# An antibody Fv against a thiamine-binding domain protein

An arginine on a surface loop is the landmark of this site, with two prolines, a short helix and a phenylalanine nearby. The target is a thiamine-binding protein domain-containing protein from Actinomycetota.

Target sequence: MIRVEFTIEPFIEGRPGPHVLAAIAAVESHGLTVEFGPFASEFRADDPTVFSAVSSLISEAYGNGATHVNIHLEKVAS

Starting Fv: VH: QVQLVQSGAEVKKPGASVKVSCKASGYTSTTYIFNWMRQAPGQGLEWMGWIFSGFGKTTYADKFQGRVTFTLDTSISTAYMELSRLRSDDTAVYYCAREKLIDAFLLIDYWGQGTLVTVSS VL: DVVMTQSPLSLPVTLGQPASISCRSSQSLLASDGNTQLHWYLQKPGQSPQLLIYLVSNRASGVPDRFSGSGSGTDFTLKISRVEAEDVGVYYCMQELQGRYTFGQGTKLEIK

Folding the sequences together gives this model.
Amino acid sequence: MIRVEFTIEPFIEGRPGPHVLAAIAAVESHGLTVEFGPFASEFRADDPTVFSAVSSLISEAYGNGATHVNIHLEKVAS
Amino acid sequence: QVQLVQSGAEVKKPGASVKVSCKASGYTSTTYIFNWMRQAPGQGLEWMGWIFSGFGKTTYADKFQGRVTFTLDTSISTAYMELSRLRSDDTAVYYCAREKLIDAFLLIDYWGQGTLVTVSS
Amino acid sequence: DVVMTQSPLSLPVTLGQPASISCRSSQSLLASDGNTQLHWYLQKPGQSPQLLIYLVSNRASGVPDRFSGSGSGTDFTLKISRVEAEDVGVYYCMQELQGRYTFGQGTKLEIK
């Protein structure tokens, strides 16, 4: 099981931007739930699902105005 | 398809509060922004603010700061707008609206049917 | 707050003739990403508003090509090349800089 933590730039003052919402929708399309924190968003899944979801996340973020995608992956117990 | 269905018309006295609900269906994501607008009779549209479903972050237009509160109940996909200390010039149709992703942009494109709130003595 | 000013506020038009609506903002609507955050909405009688034009000049899905938008900076124009009966309603320009929205006063288009 892998935990994924991510942030997506630019940080738009006042609200989430299209790059953020598109990236989240991409992760959710893999049947995953994204949890929100004040500093980063996160999700967890088995390894193949994470690799697929992260690929979609990156593609949708840059396709919708992202300039930077910051991702931290951490192996966690199943 | 995304649908926004609002609560029914309300009649209130000055000084009271009103709470309008907006139930969403057909969402493809659990993450969204709900906007609230109003339109006084014979007048133009006025943005009141929005709420983000992720952690309930809100932004209120300056005119409504201190009198309006947005809340969400994500378990039933319902947003609420509560306006307090009502005055006669708060008589309006109140709309909820959600943004749609169009060509890499978020644009207000889904609107509720509107809720008439009448404030009279 | 950004103030949006429309003119005219009332626009009687003969069927088949062109119409033009002006919108002016109190500051530039050019965002840091290079996009100009100006949109147009139409509210037909008895209906909720609908998106017509986004980012100055892009027609929303299903909007006929007789509608066009133009402008930059602080000055924007919506044009209808040939007005039809279904175009009756109130037209609003709207800005969305920094996640805060402001509508113009509206322009009521009527057939005379």
């Amino acid at each position: 099981m892998i935990r994924v933590e991510f942030t997506i730039e630019p940080f738009i003052e006042g609200r989430p931007g299209p790059h953020v919402l598109a990236a989240i929708a991409a992760v959710e399309s893999h049947g995953l739930t994204v949890e929100f924190g004040p500093f980063a968003s996160e999700f967890r899944a088995d390894d193949p699902t994470v690799f697929s979801a992260v690929s979609s996340l990156i593609s949708e973020a840059y396709g919708n105005g992202a300039t930077h995608v910051n991702i931290h992956l951490e192996k966690v117990a199943s | 398809q995304v649908q926004l269905v609002q609560s029914g018309a309300e009649v209130k006295k000055p000084g009271a509060s009103v709470k309008v609900s907006c139930k969403a269906s057909g969402y493809t994501s659990t993450t969204y922004i709900f906007n609230w607008m109003r339109q006084a009779p014979g007048q133009g549209l006025e943005w009141m603010g929005w709420i983000f479903s992720g952690f309930g972050k809100t932004t209120y237009a300056d005119k409504f700061q201190g009198r309006v509160t947005f809340t969400l109940d994500t378990s039933i996909s319902t947003a609420y707008m509560e306006l307090s200390r009502l005055r006669s010039d708060d008589t309006a149709v109140y709309y909820c609206a959600r943004e749609k992703l169009i060509d890499a942009f978020l644009l207000i494109d889904y609107w509720g049917q509107g809720t008439l709130v009448t404030v009279s003595s | 707050d950004v103030v949006m000013t429309q003119s005219p506020l009332s626009l009687p038009v003969t069927l088949g003739q062109p119409a033009s609506i002006s919108c002016r903002s109190s500051q530039s609507l050019l965002a840091s990403d290079g996009n100009t955050q100006l949109h147009w909405y139409l509210q037909k009688p008895g209906q909720s508003p609908q998106l017509l034009i986004y980012l100055v000049s892009n027609r929303a899905s299903g909007v006929p090509d007789r509608f066009s938008g133009s402008g930059s900076g602080t000055d924007f124009t919506l044009k209808i090349s040939r007005v039809e009966a279904e175009d009756v309603g109130v037209y609003y320009c709207m800005q969305e800089l920094q996640g805060r929205y402001t509508f113009g006063q509206g322009t009521k288009l009527e057939i005379k």

All structures and binding effects here are computed predictions, not experimental findings. Binder residues are marked HC (heavy chain) or LC (light chain) and numbered sequentially along each chain; unmarked residues are the target's. Each design is built on and compared with the baseline, the best design so far.

At the start, HC Glu99 and LC Glu96 form salt bridges with target Arg15. CDR-H1 hydrogen-bonds to Glu28, CDR-H2 rests against Phe36, and CDR-H3 covers Pro18.

## The Pro18 patch and Phe36

HC Phe105Thr comes out as probably indistinguishable from the baseline. Both side chains only graze Pro18, so the ring seems to add little. HC Lys57 picks up a contact with Gly14, but the baseline stays.

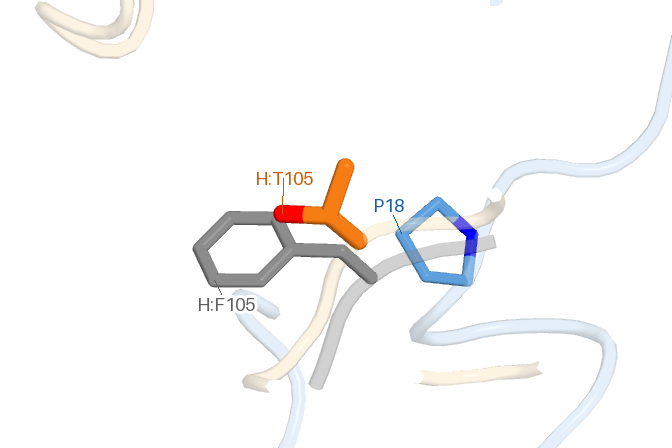
HC Phe105Thr beside target Pro18, with the old side chain gray, the new one orange and the target blue. Throughout, dashed lines are the polar contacts of just the one model drawn; a bond that most other predictions lack is treated as absent in the text.

The predicted verdict on HC Leu101Ile is improved binding. This CDR-H3 residue keeps its packing against Pro18 and Ala22 and gives up Asn64, while HC Ile33 gains Pro16. Branching closer to the backbone may fit this nonpolar stretch of helix better. The design becomes the baseline.

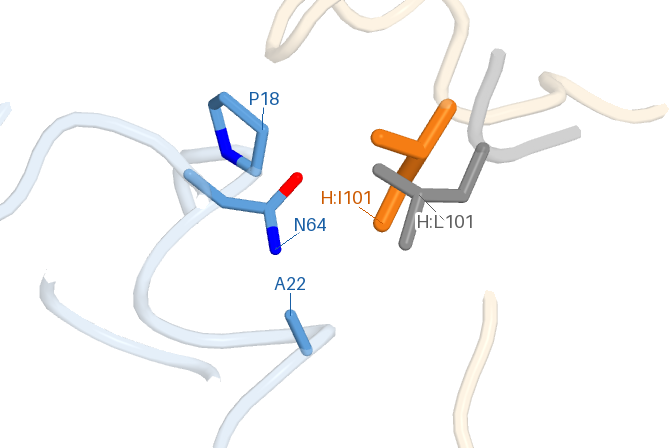
HC Leu101Ile with target Pro18, Ala22 and Asn64.

Compared with the baseline, HC Phe55Leu produces equivalent modelled binding. Leucine in this CDR-H2 position loses Gly37 but still lies against Phe36, which suggests that the target's ring does not need an aromatic partner here. The substitution is not kept.

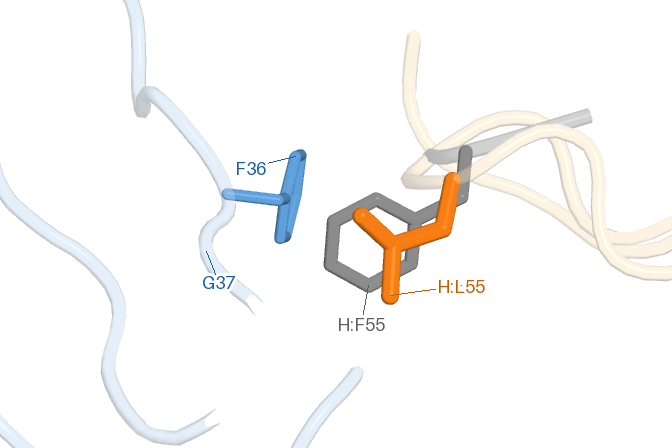
HC Phe55Leu with target Phe36 and Gly37.

## Glu28 and the edges of the site

With HC Thr30Lys + LC Tyr101Phe included, the binder is expected to outbind the baseline. HC Lys30 keeps the backbone hydrogen bond to Glu28 but loses the one from threonine's hydroxyl. LC Phe101, also lacking a hydroxyl, loses a hydrogen bond to Arg15. The contacts don't explain the gain, though a positive charge near Glu28 might help. Both substitutions carry forward, and neither can be credited alone.

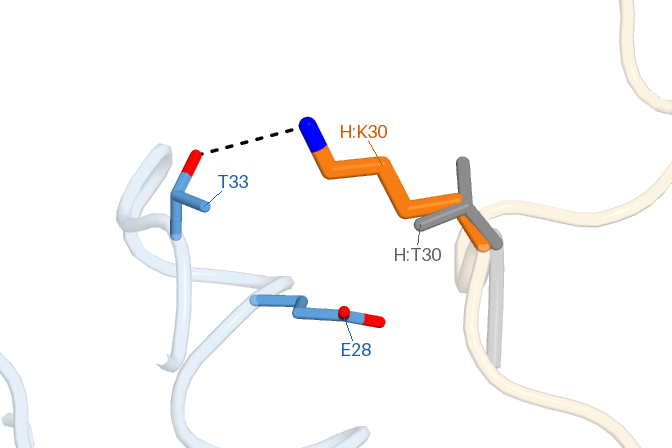
HC Thr30Lys with target Glu28 and Thr33.

On this new baseline, HC Phe105Thr again probably makes no difference to binding. The position still only brushes Pro18. HC Thr31 gains packing with Phe36 and HC Ile101 with Leu21, without evident benefit, and the baseline stands.

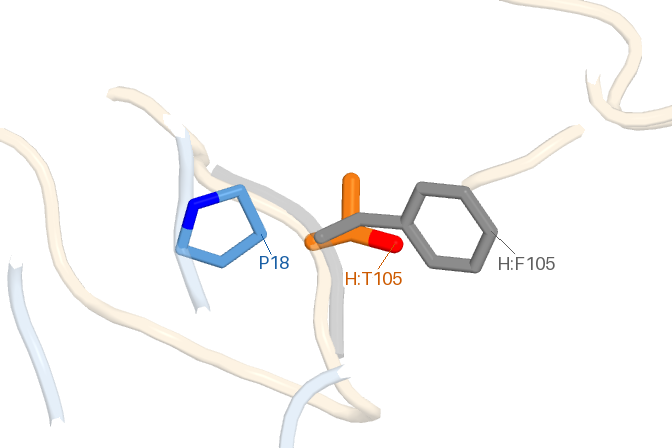
HC Phe105Thr next to target Pro18.

For HC Ile101Val, the computed verdict is reduced binding. Valine has the same branching but is one carbon shorter, and it holds Pro18 while losing Ala22. Reach appears to matter here, so isoleucine stays.

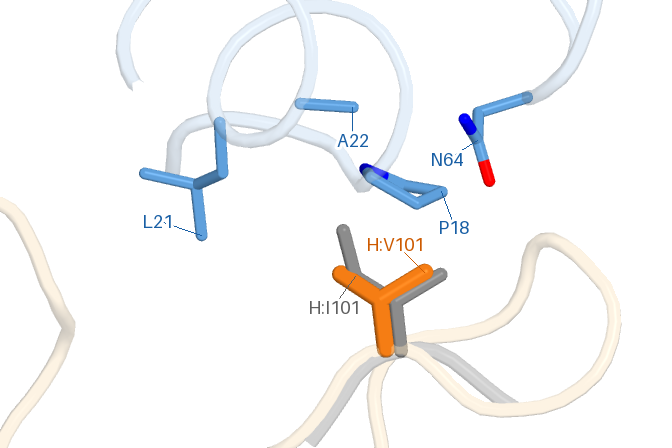
HC Ile101Val with target Pro18, Leu21, Ala22 and Asn64.

HC Lys57Gly + LC Leu30Val gives predicted binding equivalent to the baseline's. Removing the lysine side chain ends its contact with Gly14, and LC position 30 has no persistent target contact either way. Both positions look peripheral, and neither substitution is kept.

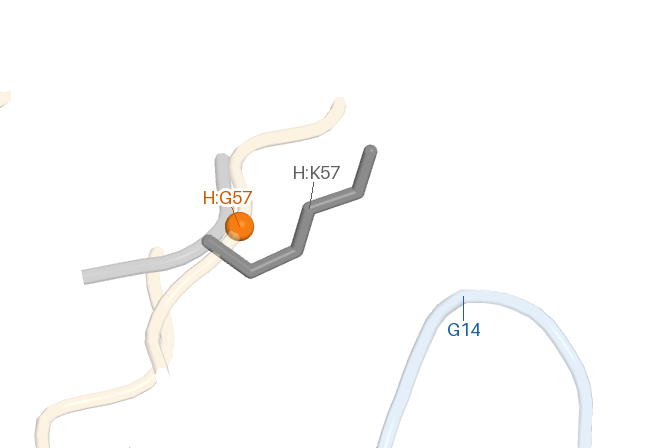
HC Lys57Gly beside target Gly14.

## CDR-H1 between Arg15 and Glu28

Carrying HC Lys30Thr + HC Ile33Glu, the binder is predicted to fall far below the baseline. HC Ile33 lies against Arg15, Pro16 and Leu21, and glutamate trades all that packing for a salt bridge to Arg15. That arginine already has acidic partners, so another charge probably cannot repay the lost nonpolar cover. HC Thr30 retains the backbone bond to Glu28, but its share of the loss is unknown. The pair is dropped.

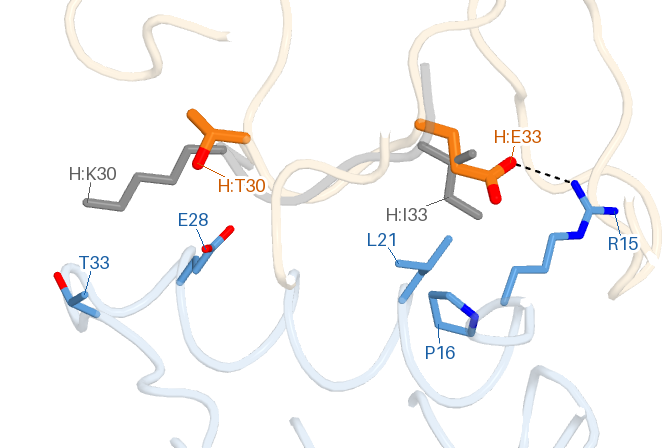
HC Lys30Thr + HC Ile33Glu with target Arg15, Pro16, Leu21 and Glu28.

HC Lys30Thr + HC Thr31Ser registers as probably far looser than the baseline. HC Thr30 regains its side-chain bond to Glu28, but HC Ser31 loses both the packing against Ile24 and its own Glu28 bond. HC Ser29 also slips off Ala25. The methyl of HC Thr31 may both pack and orient the hydroxyl, although this design doesn't isolate it. Neither substitution is kept.

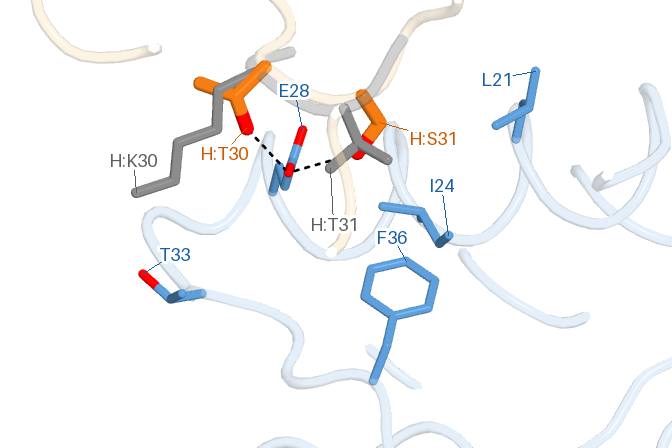
HC Lys30Thr + HC Thr31Ser with target Leu21, Ile24 and Glu28.

The modelled verdict on HC Thr31Met is weaker binding. Methionine touches Ile24 and reaches Phe36, but it cannot replace the hydrogen bond to Glu28. Elsewhere, HC Phe52 gains Phe36 and HC Phe55 gains Pro38, while HC Ile33 loses Leu21. The added packing apparently fails to cover the losses, and threonine remains.

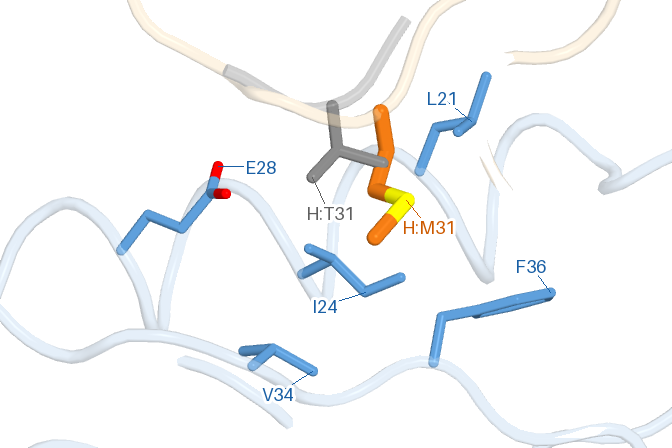
HC Thr31Met with target Leu21, Ile24, Glu28 and Phe36.

## The CDR-H2 turn and the Arg15 salt bridges

Set against the baseline, HC Lys30His + HC Gly54Tyr produces far looser predicted binding. No reliable bound arrangement emerges, so there are no new contacts to read. HC Gly54 sits just within reach of Phe36, and a tyrosine might crowd that spot, though the histidine could also contribute. The design is set aside.

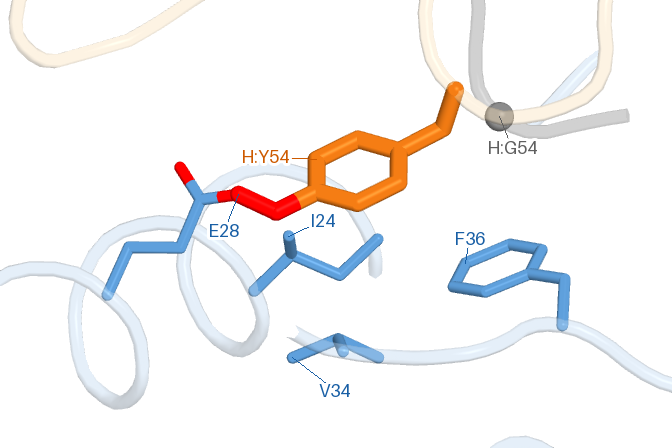
HC Gly54Tyr with target Ile24, Glu28, Val34 and Phe36.

With HC Glu99Arg in place, the binder is expected to underperform the baseline by a wide margin. Again the complex cannot be placed with confidence. The likely cause is charge reversal, which removes a salt bridge and puts a positive group opposite Arg15. Glutamate stays.

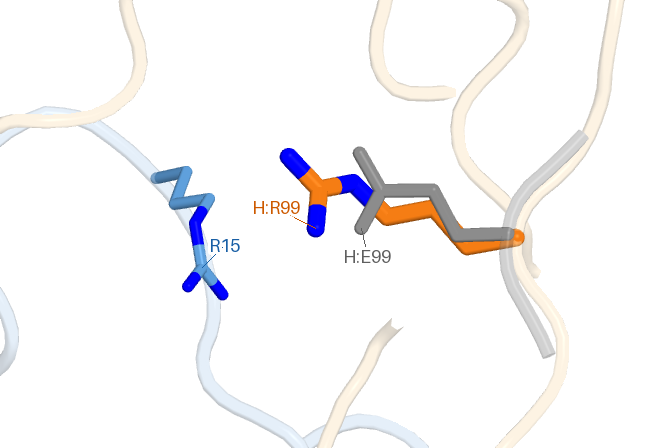
HC Glu99Arg with target Arg15.

HC Gly54Met is flagged as probably much looser than the baseline. Glycine's faint contact with Phe36 gives way to equally faint ones with Glu28 and Val34. This substitution stands alone, so the position itself looks sensitive. The turn may need glycine's small size or backbone freedom, which would also fit the tyrosine design. Glycine is retained.

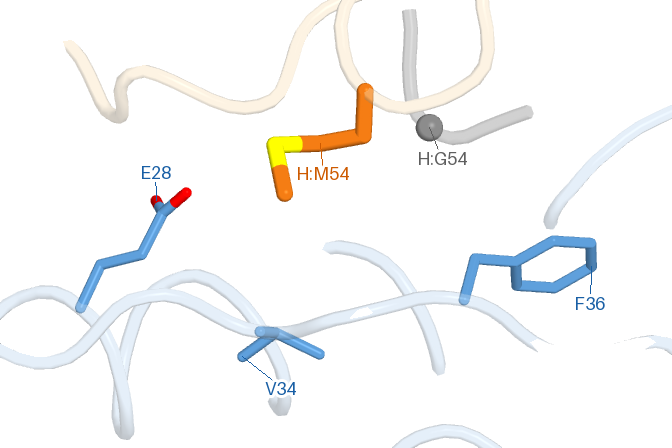
HC Gly54Met with target Glu28, Val34 and Phe36.

## The helix face and Asn64

The predicted verdict on HC Thr31Asn + HC Lys57His is reduced binding. Asparagine keeps Ile24 and the Glu28 hydrogen bond and adds Phe36, while histidine still meets Gly14. Those contacts don't account for the drop. However, HC Ile33 loses Leu21, as it did with HC Met31, hinting that a larger residue at HC position 31 shifts the loop. The baseline holds.

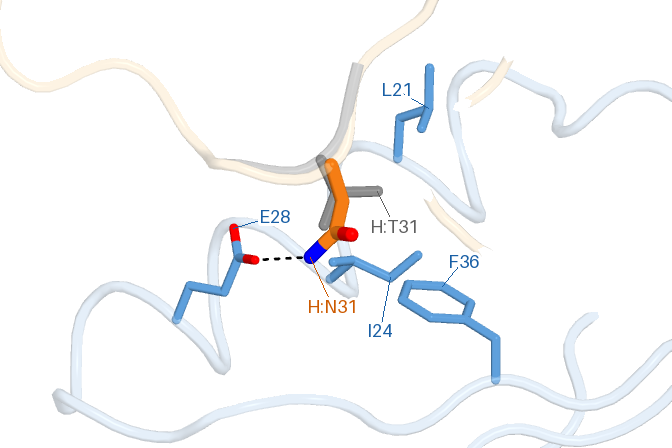
HC Thr31Asn with target Leu21, Ile24, Glu28 and Phe36.

HC Ile101Thr + HC Ala104Arg yields far looser computed binding than the baseline. Arginine keeps the Asn64 contact and adds a hydrogen bond to the Gly63 backbone. Threonine, meanwhile, leaves Pro18 and Ala22, and HC Ile33 loses Leu21. Lost nonpolar packing is a plausible cause given the valine result, but the arginine may share the blame. Both are discarded.

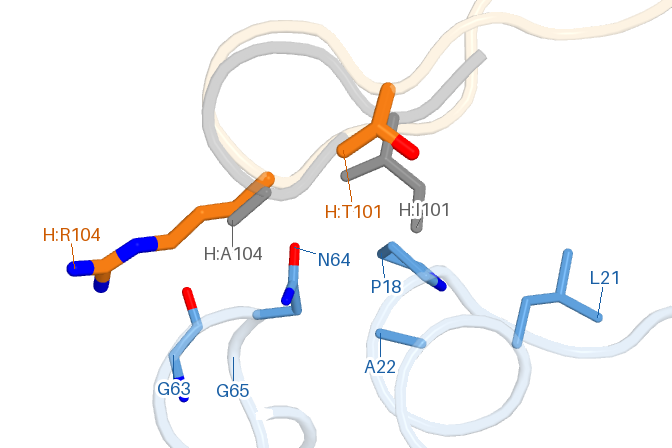
HC Ile101Thr + HC Ala104Arg with target Pro18, Ala22, Gly63 and Asn64.

## Behind CDR-H1 and around Phe36

With HC Phe34Leu included, the binder is predicted to outbind the baseline. Neither residue makes lasting contact with the target, so the effect is presumably indirect, perhaps a resettling of the loops over a smaller side chain. HC Ile101 gains Leu21 as HC Phe52 loses it, and HC Ser29 loses Ala25. The substitution carries forward.

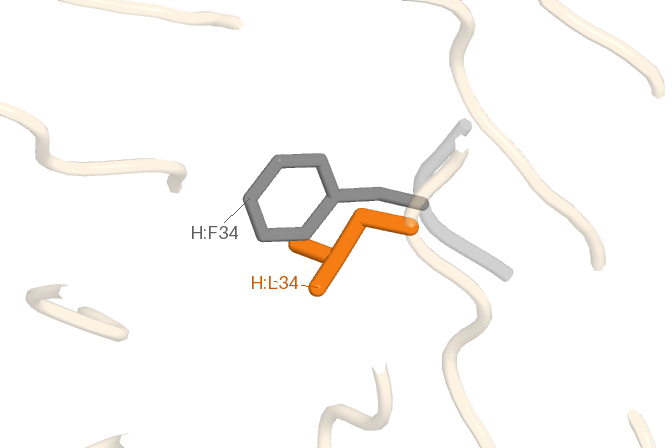
HC Phe34Leu, with no target residue close enough to draw.

HC Phe55Gln + HC Phe105Thr comes out as probably tighter than the baseline. Glutamine still rests on Phe36, threonine still skims Pro18, and HC Phe52 recovers Leu21. Polar residues may suit these edge positions. HC Phe105Thr was neutral on earlier baselines, but neither substitution is tested alone on this one, so the gain belongs to the pair. Both are kept.

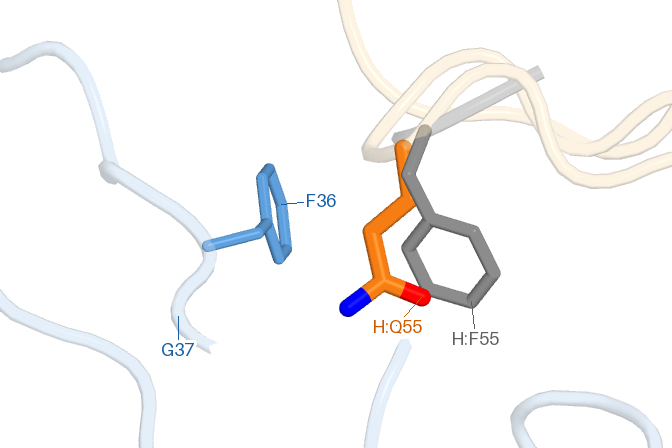
HC Phe55Gln with target Phe36 and Gly37.

## The whole interface

That last design is the best overall and is predicted to bind far better than the start. It carries HC Thr30Lys + HC Phe34Leu + HC Phe55Gln + HC Leu101Ile + HC Phe105Thr + LC Tyr101Phe.

Final Fv: VH: QVQLVQSGAEVKKPGASVKVSCKASGYTSKTYILNWMRQAPGQGLEWMGWIFSGQGKTTYADKFQGRVTFTLDTSISTAYMELSRLRSDDTAVYYCAREKIIDATLLIDYWGQGTLVTVSS VL: DVVMTQSPLSLPVTLGQPASISCRSSQSLLASDGNTQLHWYLQKPGQSPQLLIYLVSNRASGVPDRFSGSGSGTDFTLKISRVEAEDVGVYYCMQELQGRFTFGQGTKLEIK

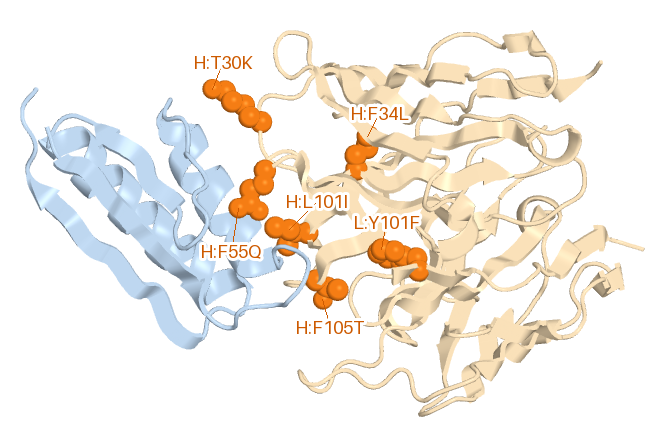
The final complex, with the target pale blue, the binder pale orange and side chains that differ from the start as orange spheres.

The predictions favor acidic partners for target Arg15, at HC Glu99 and LC Glu96, beside a nonpolar cover for Pro16, Pro18, Leu21 and Ala22. HC Ile33, HC Phe52, HC Ile101 and HC Leu106 provide that cover, with isoleucine preferred over leucine or valine at HC position 101. They also favor threonine at HC position 31, which meets both Ile24 and Glu28, glycine at HC position 54, and leucine behind the interface at HC position 34.

HC positions 55, 57 and 105 look more permissive. What the predictions disfavor is a positive charge facing Arg15, bulk in place of HC Gly54, and shorter or polar side chains in the nonpolar center, even in designs that gain a salt bridge or hydrogen bond.